Tuning an antibody against a Litoribacter repeat protein

The target, a tetratricopeptide repeat protein from Litoribacter (possibly just one domain of it): MAFEGEYRKIKAKSEFIRSANEAWSKDFEILQTWRKKGQESEKSQDYLAAIEFYKICIQHGKGSDFLTLANYVHDINRIIILYTKTRQISPLTQLLESLLLDYPKSLHVAEWQIRLKTISKDHPTQM

The starting antibody Fv: VH: QVQLVQSGSELKKPGASVKVSCKASGYNFTNRAMNWVRQAPGQGLEWMGWINTFTGDPTYAQGFTGRFVFSLDTSVSTAYLQISSLKAEDTAVYYCARNRQPPPPSVIKPSAMDVWGQGTTVTVSS VL: DIQMTQSPSTLSASVGDRVTITCRASQSVTNKLAWYQQKPGKAPKLLIYKRDFRDSGVPSRFSGSGSGTEFTLTISSLQPDDFATYYCQQSYEIPLTFGQGTKLEIK

Predicted starting complex, target first:
Amino acid sequence: MAFEGEYRKIKAKSEFIRSANEAWSKDFEILQTWRKKGQESEKSQDYLAAIEFYKICIQHGKGSDFLTLANYVHDINRIIILYTKTRQISPLTQLLESLLLDYPKSLHVAEWQIRLKTISKDHPTQM
Amino acid sequence: QVQLVQSGSELKKPGASVKVSCKASGYNFTNRAMNWVRQAPGQGLEWMGWINTFTGDPTYAQGFTGRFVFSLDTSVSTAYLQISSLKAEDTAVYYCARNRQPPPPSVIKPSAMDVWGQGTTVTVSS
Amino acid sequence: DIQMTQSPSTLSASVGDRVTITCRASQSVTNKLAWYQQKPGKAPKLLIYKRDFRDSGVPSRFSGSGSGTEFTLTISSLQPDDFATYYCQQSYEIPLTFGQGTKLEIK
């Protein structure tokens, strides 16, 4: 009786952990599929297509119950670089502002704030 | 198909008790916290609290810490709301609603409610 | 506690109209804002979570937007099935709190 109750608790915890890991892995595989398309587009210098694929990665990561910022910050960094390279200042500003709004406690906040200050200094009329 | 099926409507007198059930199917019951939400006639939605379906630990919103008890029977994937010492002001529709975010074993994260029971009307009149 | 205030309380519109409903939080909730649709006698149905993500099966005419304290639900072309009451809910902290509702009526 007591031993069977303890066994059921251990089994339930193990099944919960396995189910959560499977859900995370499924969501991450979807993200990696889009990331690969972004990377392929970037290698062929189709920067506009690369940006769109990396946006899909970010939107998927933000919508997931299982993924965290650490899982898709790479894709954010690629978009920042590509917006800078293609001189898309308004989308870059909007991205950085949304990141500060959505992730106010992130370790990346200081970096994003510095990038916004740099943009305002270099492009004072495009805010 | 994920589904929450609640027990039928109840007509009660002041001072009585009621126990509303919410049977889950189509998912692992202990993977998602269960919210309870009240809607008085003609009124909006009011969060009563939730129960961690893995640990059985309830959390009650202020105003629901006395006469309201959340409980579980995980062997039949069912959550319960018990209201004791019923008052006329308890007249409402009571919903169970599944937390969208799966809990870690010890901590529930706040979330939207992605699946709702059909509601149980509790009417308290003399 | 985070208070959620919706406007307008009632909105009259015609099929085909673009409709917006506003929800204001008393403090920032980041992107942790949900929208529900409720028809008379029925349970609420999740439309939008995390400010701008549609729940599975929700038509693309529903969209969410906003900033930490001010959020909108937009229906781009109103359909007959869309006449209902709409609620916002913050999912940033407990107690979870709902707006008071916006009733969308046929003009």

The site has two parts. The antibody's heavy chain covers target helix residues A12, K13 and F16 and reaches loop residues D65 and F66. Its light chain meets target Q59, K62, G63 and S64, along with D102 and P104. Numbering runs sequentially along each chain.

All structures and binding effects here are computed predictions, not lab measurements. Each step mutates the working design, the best one so far.

Step 1 is light-chain T30→R, replacing a threonine that rests against target D102 and P104. The variant is predicted to be a far worse binder than the starting design. It has no reliable pose, so the cause is uncertain, but a long, charged arginine may not suit the threonine's niche.

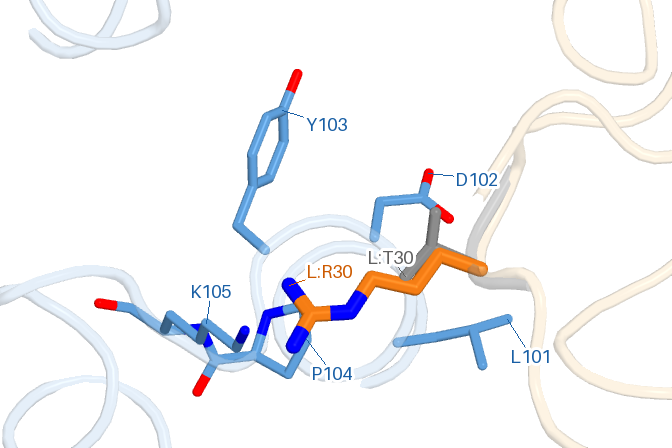
Light-chain T30→R overlaid on the earlier pose near target D102, P104 and K105, with the old side chain gray, the new one orange and target residues blue. Throughout, dashed lines are the polar contacts of just the one model drawn; the discussion ignores those that don't recur across predictions.

Step 2 pairs light-chain R51→A and F53→H. R51 forms a salt bridge with target D102, despite lying near the positive K62, and F53 lies across target Q59, K62 and G63. The complex is predicted to bind far less tightly, and no convincing pose emerges. Alanine cannot make the bridge and histidine is more polar than phenylalanine, so either could be responsible.

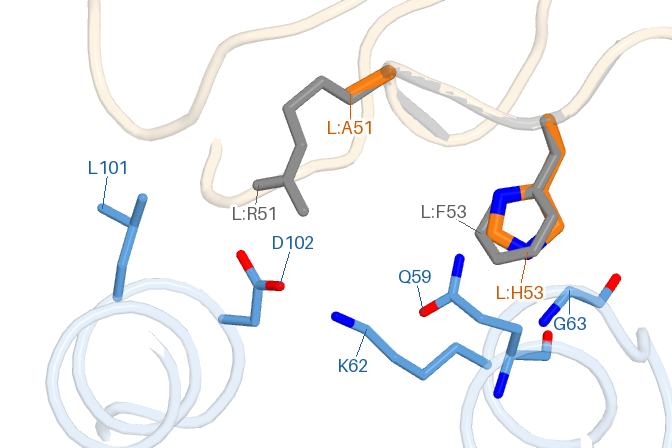
Light-chain R51→A and F53→H overlaid on the earlier pose near target Q59, K62, G63 and D102.

Step 3 tries light-chain F53→L, on the same patch of target Q59, K62 and G63. Incorporating it is expected to reduce affinity sharply. The pose is again uncertain. Leucine is hydrophobic too, which suggests the ring's broad, flat shape matters.

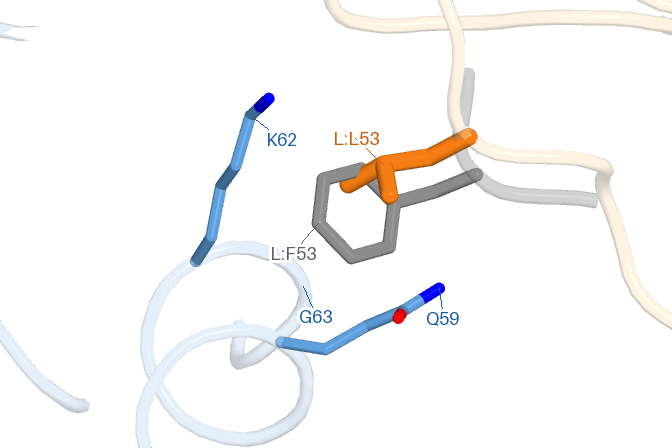
Light-chain F53→L with target Q59, K62 and G63.

Step 4 combines heavy-chain N31→M and light-chain Y49→E. N31 touches target F16, while Y49 leans on target G63 and hydrogen bonds to its backbone. The variant comes out as a far worse predicted binder, with no dependable pose. Glutamate would struggle to replace tyrosine's ring and hydroxyl, but the methionine may share the blame.

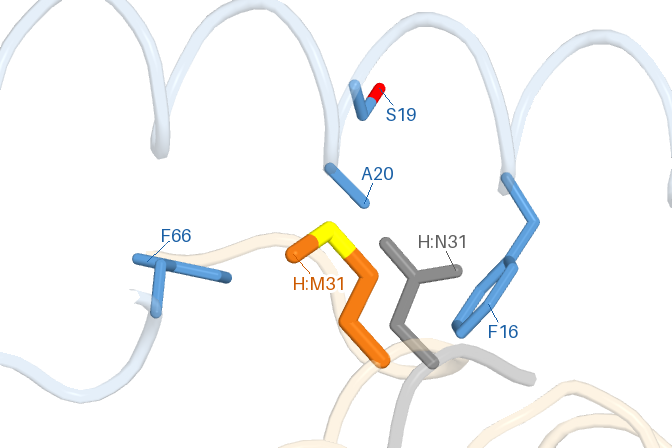
Heavy-chain N31→M with target F16, S19 and F66.

Step 5 makes heavy-chain P102→I, where proline sits against target D65 and F66, and light-chain R51→M, at the bridge to target D102. The modelled complex binds far less tightly and its pose is unresolved. Losing arginine's charge is a plausible cause, though isoleucine could also disturb the heavy-chain loop.

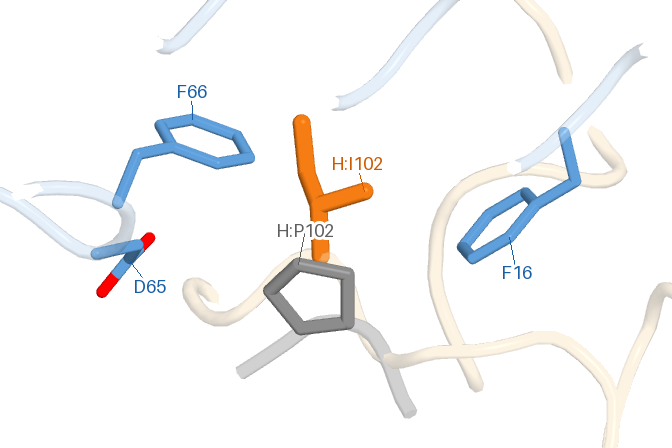
Heavy-chain P102→I with target F16, D65 and F66.

Step 6 is heavy-chain S106→D, at a serine with no lasting target contact. Incorporating it is predicted to boost affinity, and this becomes the working design. The aspartate forms a salt bridge with target K13, so the gain probably comes from placing a negative charge within reach of that lysine.

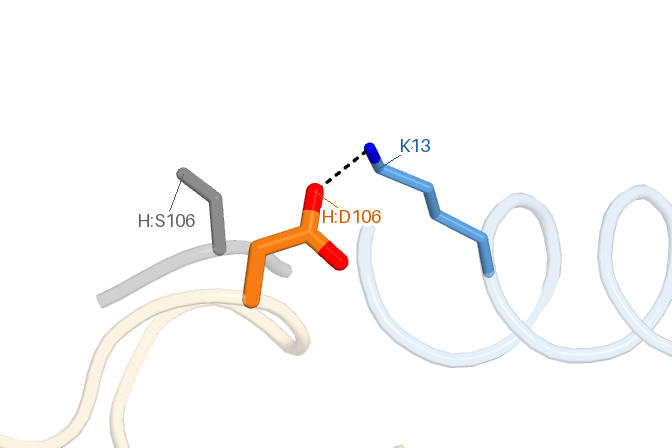
Heavy-chain S106→D with target K13.

Step 7 is light-chain R51→D, reversing the charge that pairs with target D102 and sits near target K62. The variant is predicted to be a far worse binder than the working design. No trustworthy pose results. Every variant lacking this arginine has fared badly, suggesting that attraction to D102 outweighs repulsion from K62.

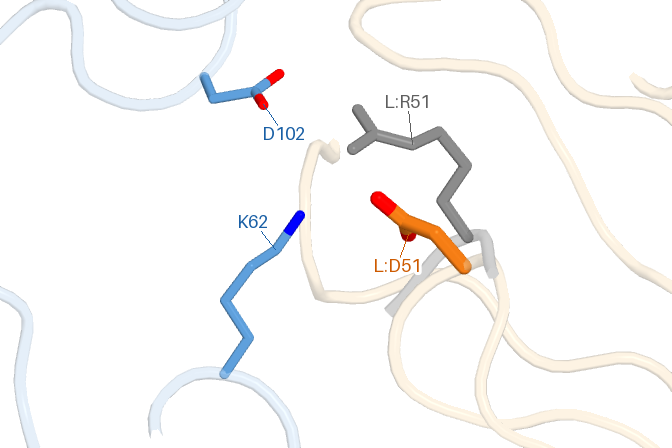
Light-chain R51→D with target K62 and D102.

Step 8 brings heavy-chain N31→H and P105→V. Both old residues touch target F16, and the proline now also touches target K13. The complex is predicted to bind more tightly, so both mutations carry forward. The new residues keep the same partners, and light-chain Y49 gains packing on target G63, while heavy-chain D106 loses its salt bridge. Histidine's ring may suit F16, but the contacts don't settle which mutation helps.

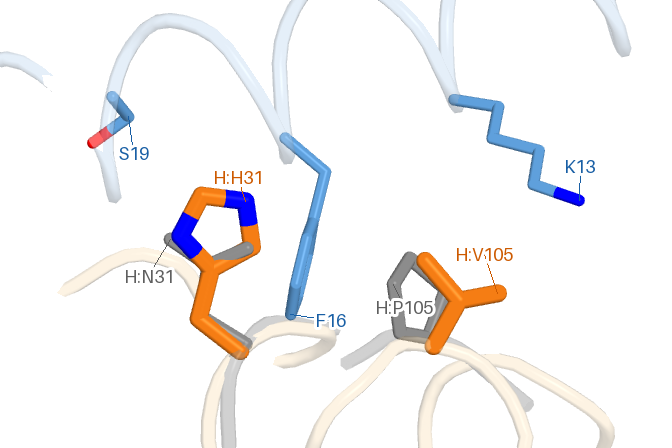
Heavy-chain N31→H and P105→V with target K13, F16 and S19.

Step 9 is light-chain K50→Q, at a lysine that hydrogen bonds to the backbone of target K62 and S64. Incorporating it is expected to reduce affinity. Glutamine keeps only the bond to K62, probably because a shorter, neutral side chain is less able to engage both carbonyls.

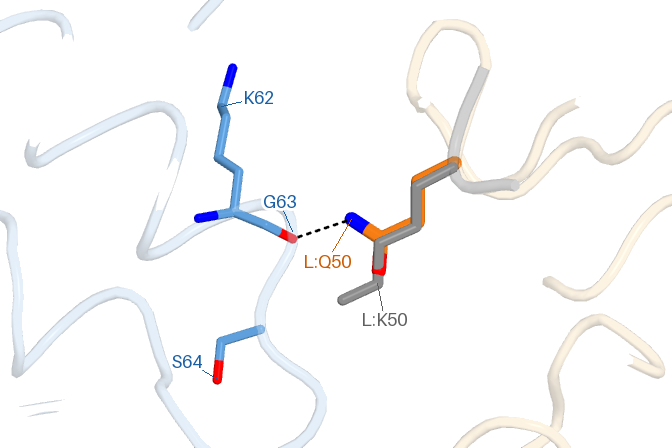
Light-chain K50→Q with target K62, G63 and S64.

Step 10 reverts heavy-chain V105→P, against target K13 and F16, and adds light-chain D52→E, where aspartate has no stable target contact. The variant is a better predicted binder and becomes the working design. Proline touches the same residues as valine, while glutamate forms a salt bridge with target K62. Its extra carbon plausibly supplies the reach, although the two mutations are not tested separately.

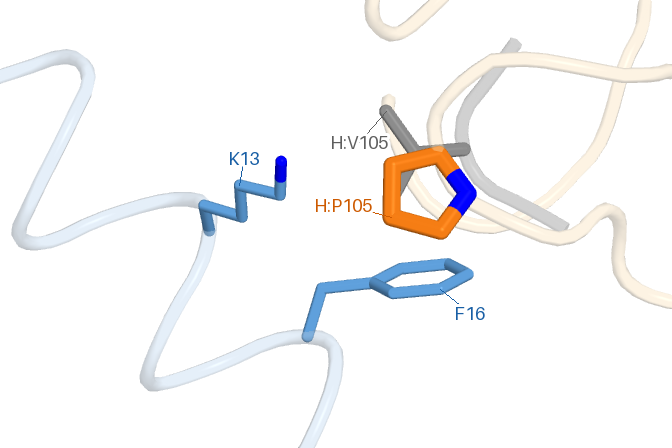
Heavy-chain V105→P with target K13 and F16.

Step 11 combines heavy-chain P102→R, at the contact with target D65 and F66, and light-chain T30→R, at the contact with target D102 and P104. The modelled complex binds less tightly than the working design. Heavy-chain R102 touches target F16 and F66 and hydrogen bonds to target S19, but light-chain R30 keeps only P104. Heavy-chain R100 trades packing on target D65 for a hydrogen bond to the target G63 backbone, and heavy-chain P105 leaves target K13. The losses apparently outweigh the gains.

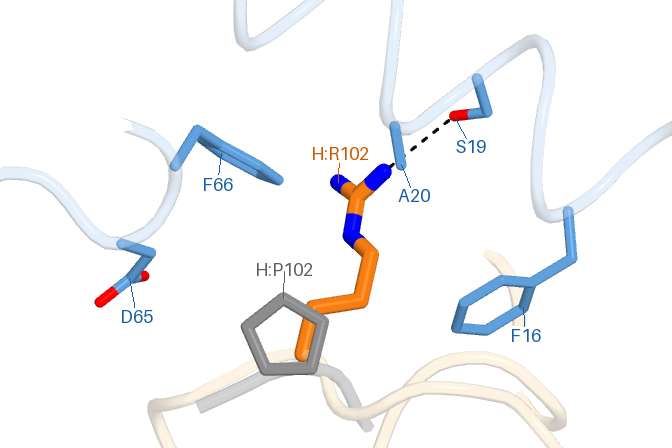
Heavy-chain P102→R with target F16, S19, D65 and F66.

Step 12 makes light-chain N31→G and F53→L. The asparagine rests on target D102, and the phenylalanine spans target Q59, K62 and G63. Incorporating both is predicted to cut affinity sharply. Glycine only grazes target L101 and D102, and leucine keeps just K62. Light-chain T30 loses target P104, and light-chain Y49 loses its hydrogen bond. New polar contacts from heavy-chain R32 and R100 seem unable to offset the thinner packing.

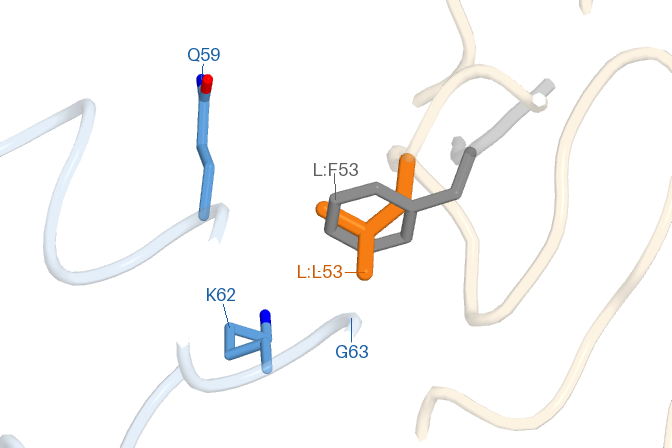
Light-chain F53→L with target Q59, K62 and G63.

Step 13 tests heavy-chain P102→R alone, replacing the proline on target D65 and F66. The variant is predicted to be about as good a binder as the working design, which stays in place. Arginine gives up D65, keeps F66, touches target F16 and hydrogen bonds to the side chain and backbone of target S19. It looks like an even trade.

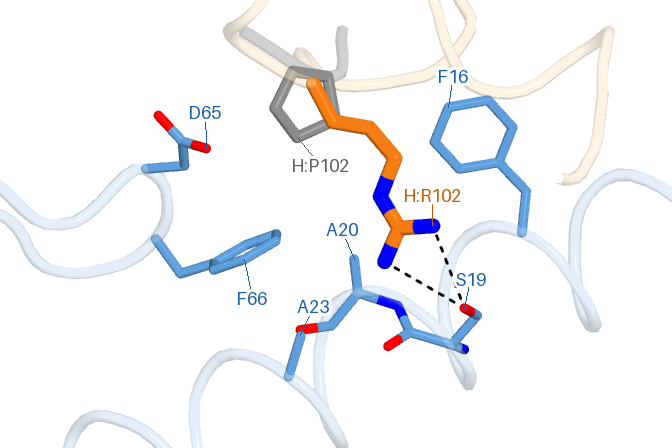
Heavy-chain P102→R with target F16, S19, D65 and F66.

Step 14 joins heavy-chain P102→R, again at target D65 and F66, with heavy-chain P104→S, where proline only brushes target F16. The complex is expected to bind about as tightly, and neither mutation is kept. Serine also just brushes F16, and the arginine holds no consistent contact. Light-chain E52 gains a hydrogen bond to target Q59, while heavy-chain R100 loses packing on D65. Neither proline appears essential.

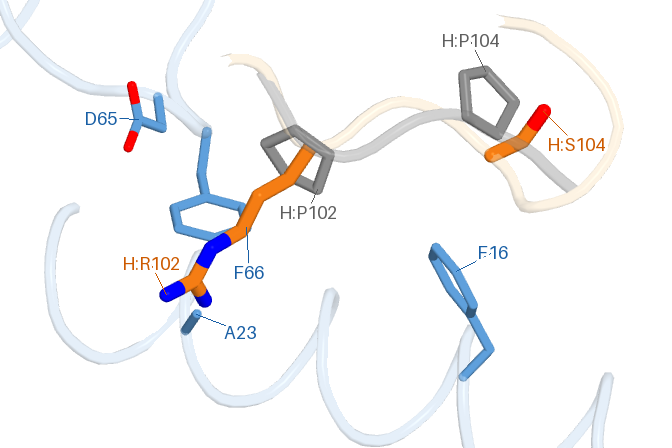
Heavy-chain P102→R and P104→S with target F16, D65 and F66.

Step 15 applies light-chain T30→R alone to the current working design, where threonine still touches target D102 and P104. Incorporating it is predicted to reduce affinity. Arginine keeps P104, loses D102 and lands near the positive target K105, while heavy-chain R100 shifts as in step 11. Poorer fit and charge repulsion are likely causes, and this mutation probably explains that earlier decline too.

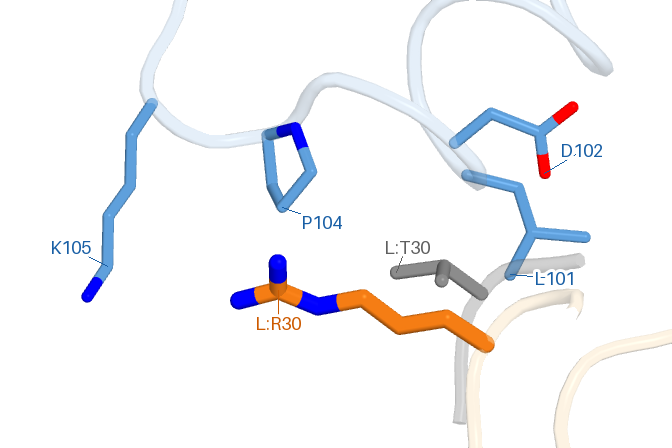
Light-chain T30→R with target D102, P104 and K105.

Step 16 pairs heavy-chain P102→R, at target D65 and F66, with light-chain I94→L, where isoleucine has no regular target contact. The variant is modelled as an about equally good binder and is not adopted. Arginine touches target F66 and S19, hydrogen bonding to the latter, and light-chain E52 again bonds to target Q59. Leucine makes no steady contact either, so it probably matters little.

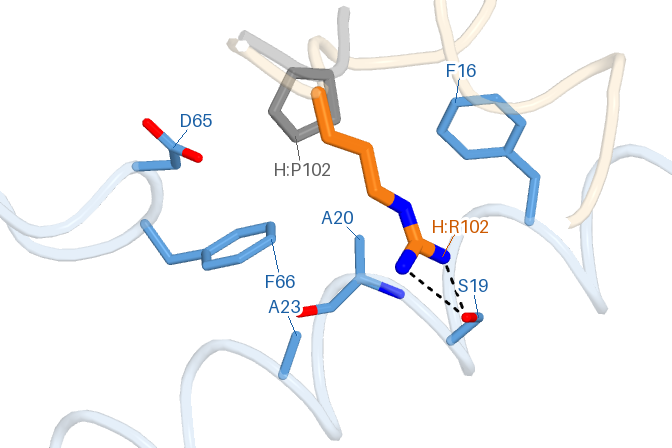
Heavy-chain P102→R with target S19, D65 and F66.

Step 17 is heavy-chain I108→P, at a residue with no persistent target contact. The complex is predicted to bind about as tightly, so the working design stands. Proline makes no lasting contact either, and the loop seems to tolerate it.

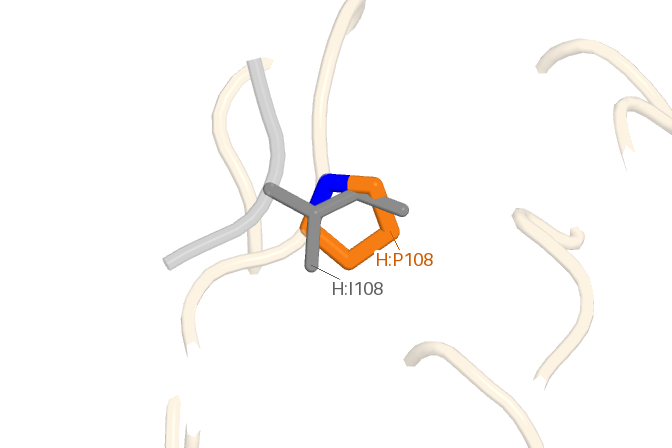
Heavy-chain I108→P, with no target residue close enough to draw.

The best design is the one from step 10, carrying heavy-chain N31→H and S106→D and light-chain D52→E. It has a confidently modelled interface and is predicted to bind far better than the start.

Its sequence: VH: QVQLVQSGSELKKPGASVKVSCKASGYNFTHRAMNWVRQAPGQGLEWMGWINTFTGDPTYAQGFTGRFVFSLDTSVSTAYLQISSLKAEDTAVYYCARNRQPPPPDVIKPSAMDVWGQGTTVTVSS VL: DIQMTQSPSTLSASVGDRVTITCRASQSVTNKLAWYQQKPGKAPKLLIYKREFRDSGVPSRFSGSGSGTEFTLTISSLQPDDFATYYCQQSYEIPLTFGQGTKLEIK

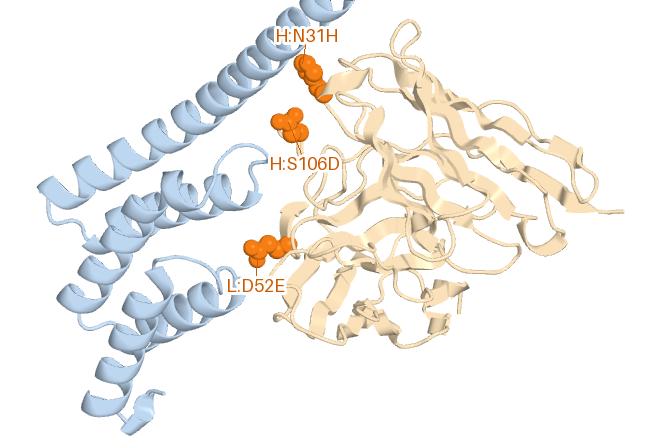
The final complex, with the target pale blue, the antibody pale orange and side chains that differ from the start as orange spheres.

For this target, the predictions favor a precise light-chain fit around K62 to S64 and D102. On the light chain, that means an aromatic F53 across target Q59, K62 and G63, with Y49 and K50 hydrogen bonding to the target backbone. It also means a positive R51 for target D102, a negative E52 long enough to reach target K62, and compact T30 and N31 against D102.

On the heavy chain, they favor ring-shaped side chains around target F16, supplied by H31, F54, P103 and P105, and a positive R100 for target D65. An acid at heavy-chain 106 helps when introduced, though its bridge to target K13 does not persist. Heavy-chain 102 accepts proline or arginine, and heavy-chain 104 and 108 and light-chain 94 tolerate the substitutions tried. The changes to avoid are on the light chain: removing R51's positive charge, swapping F53's ring for leucine, trading K50 for glutamine, or putting arginine at position 30, near target K105.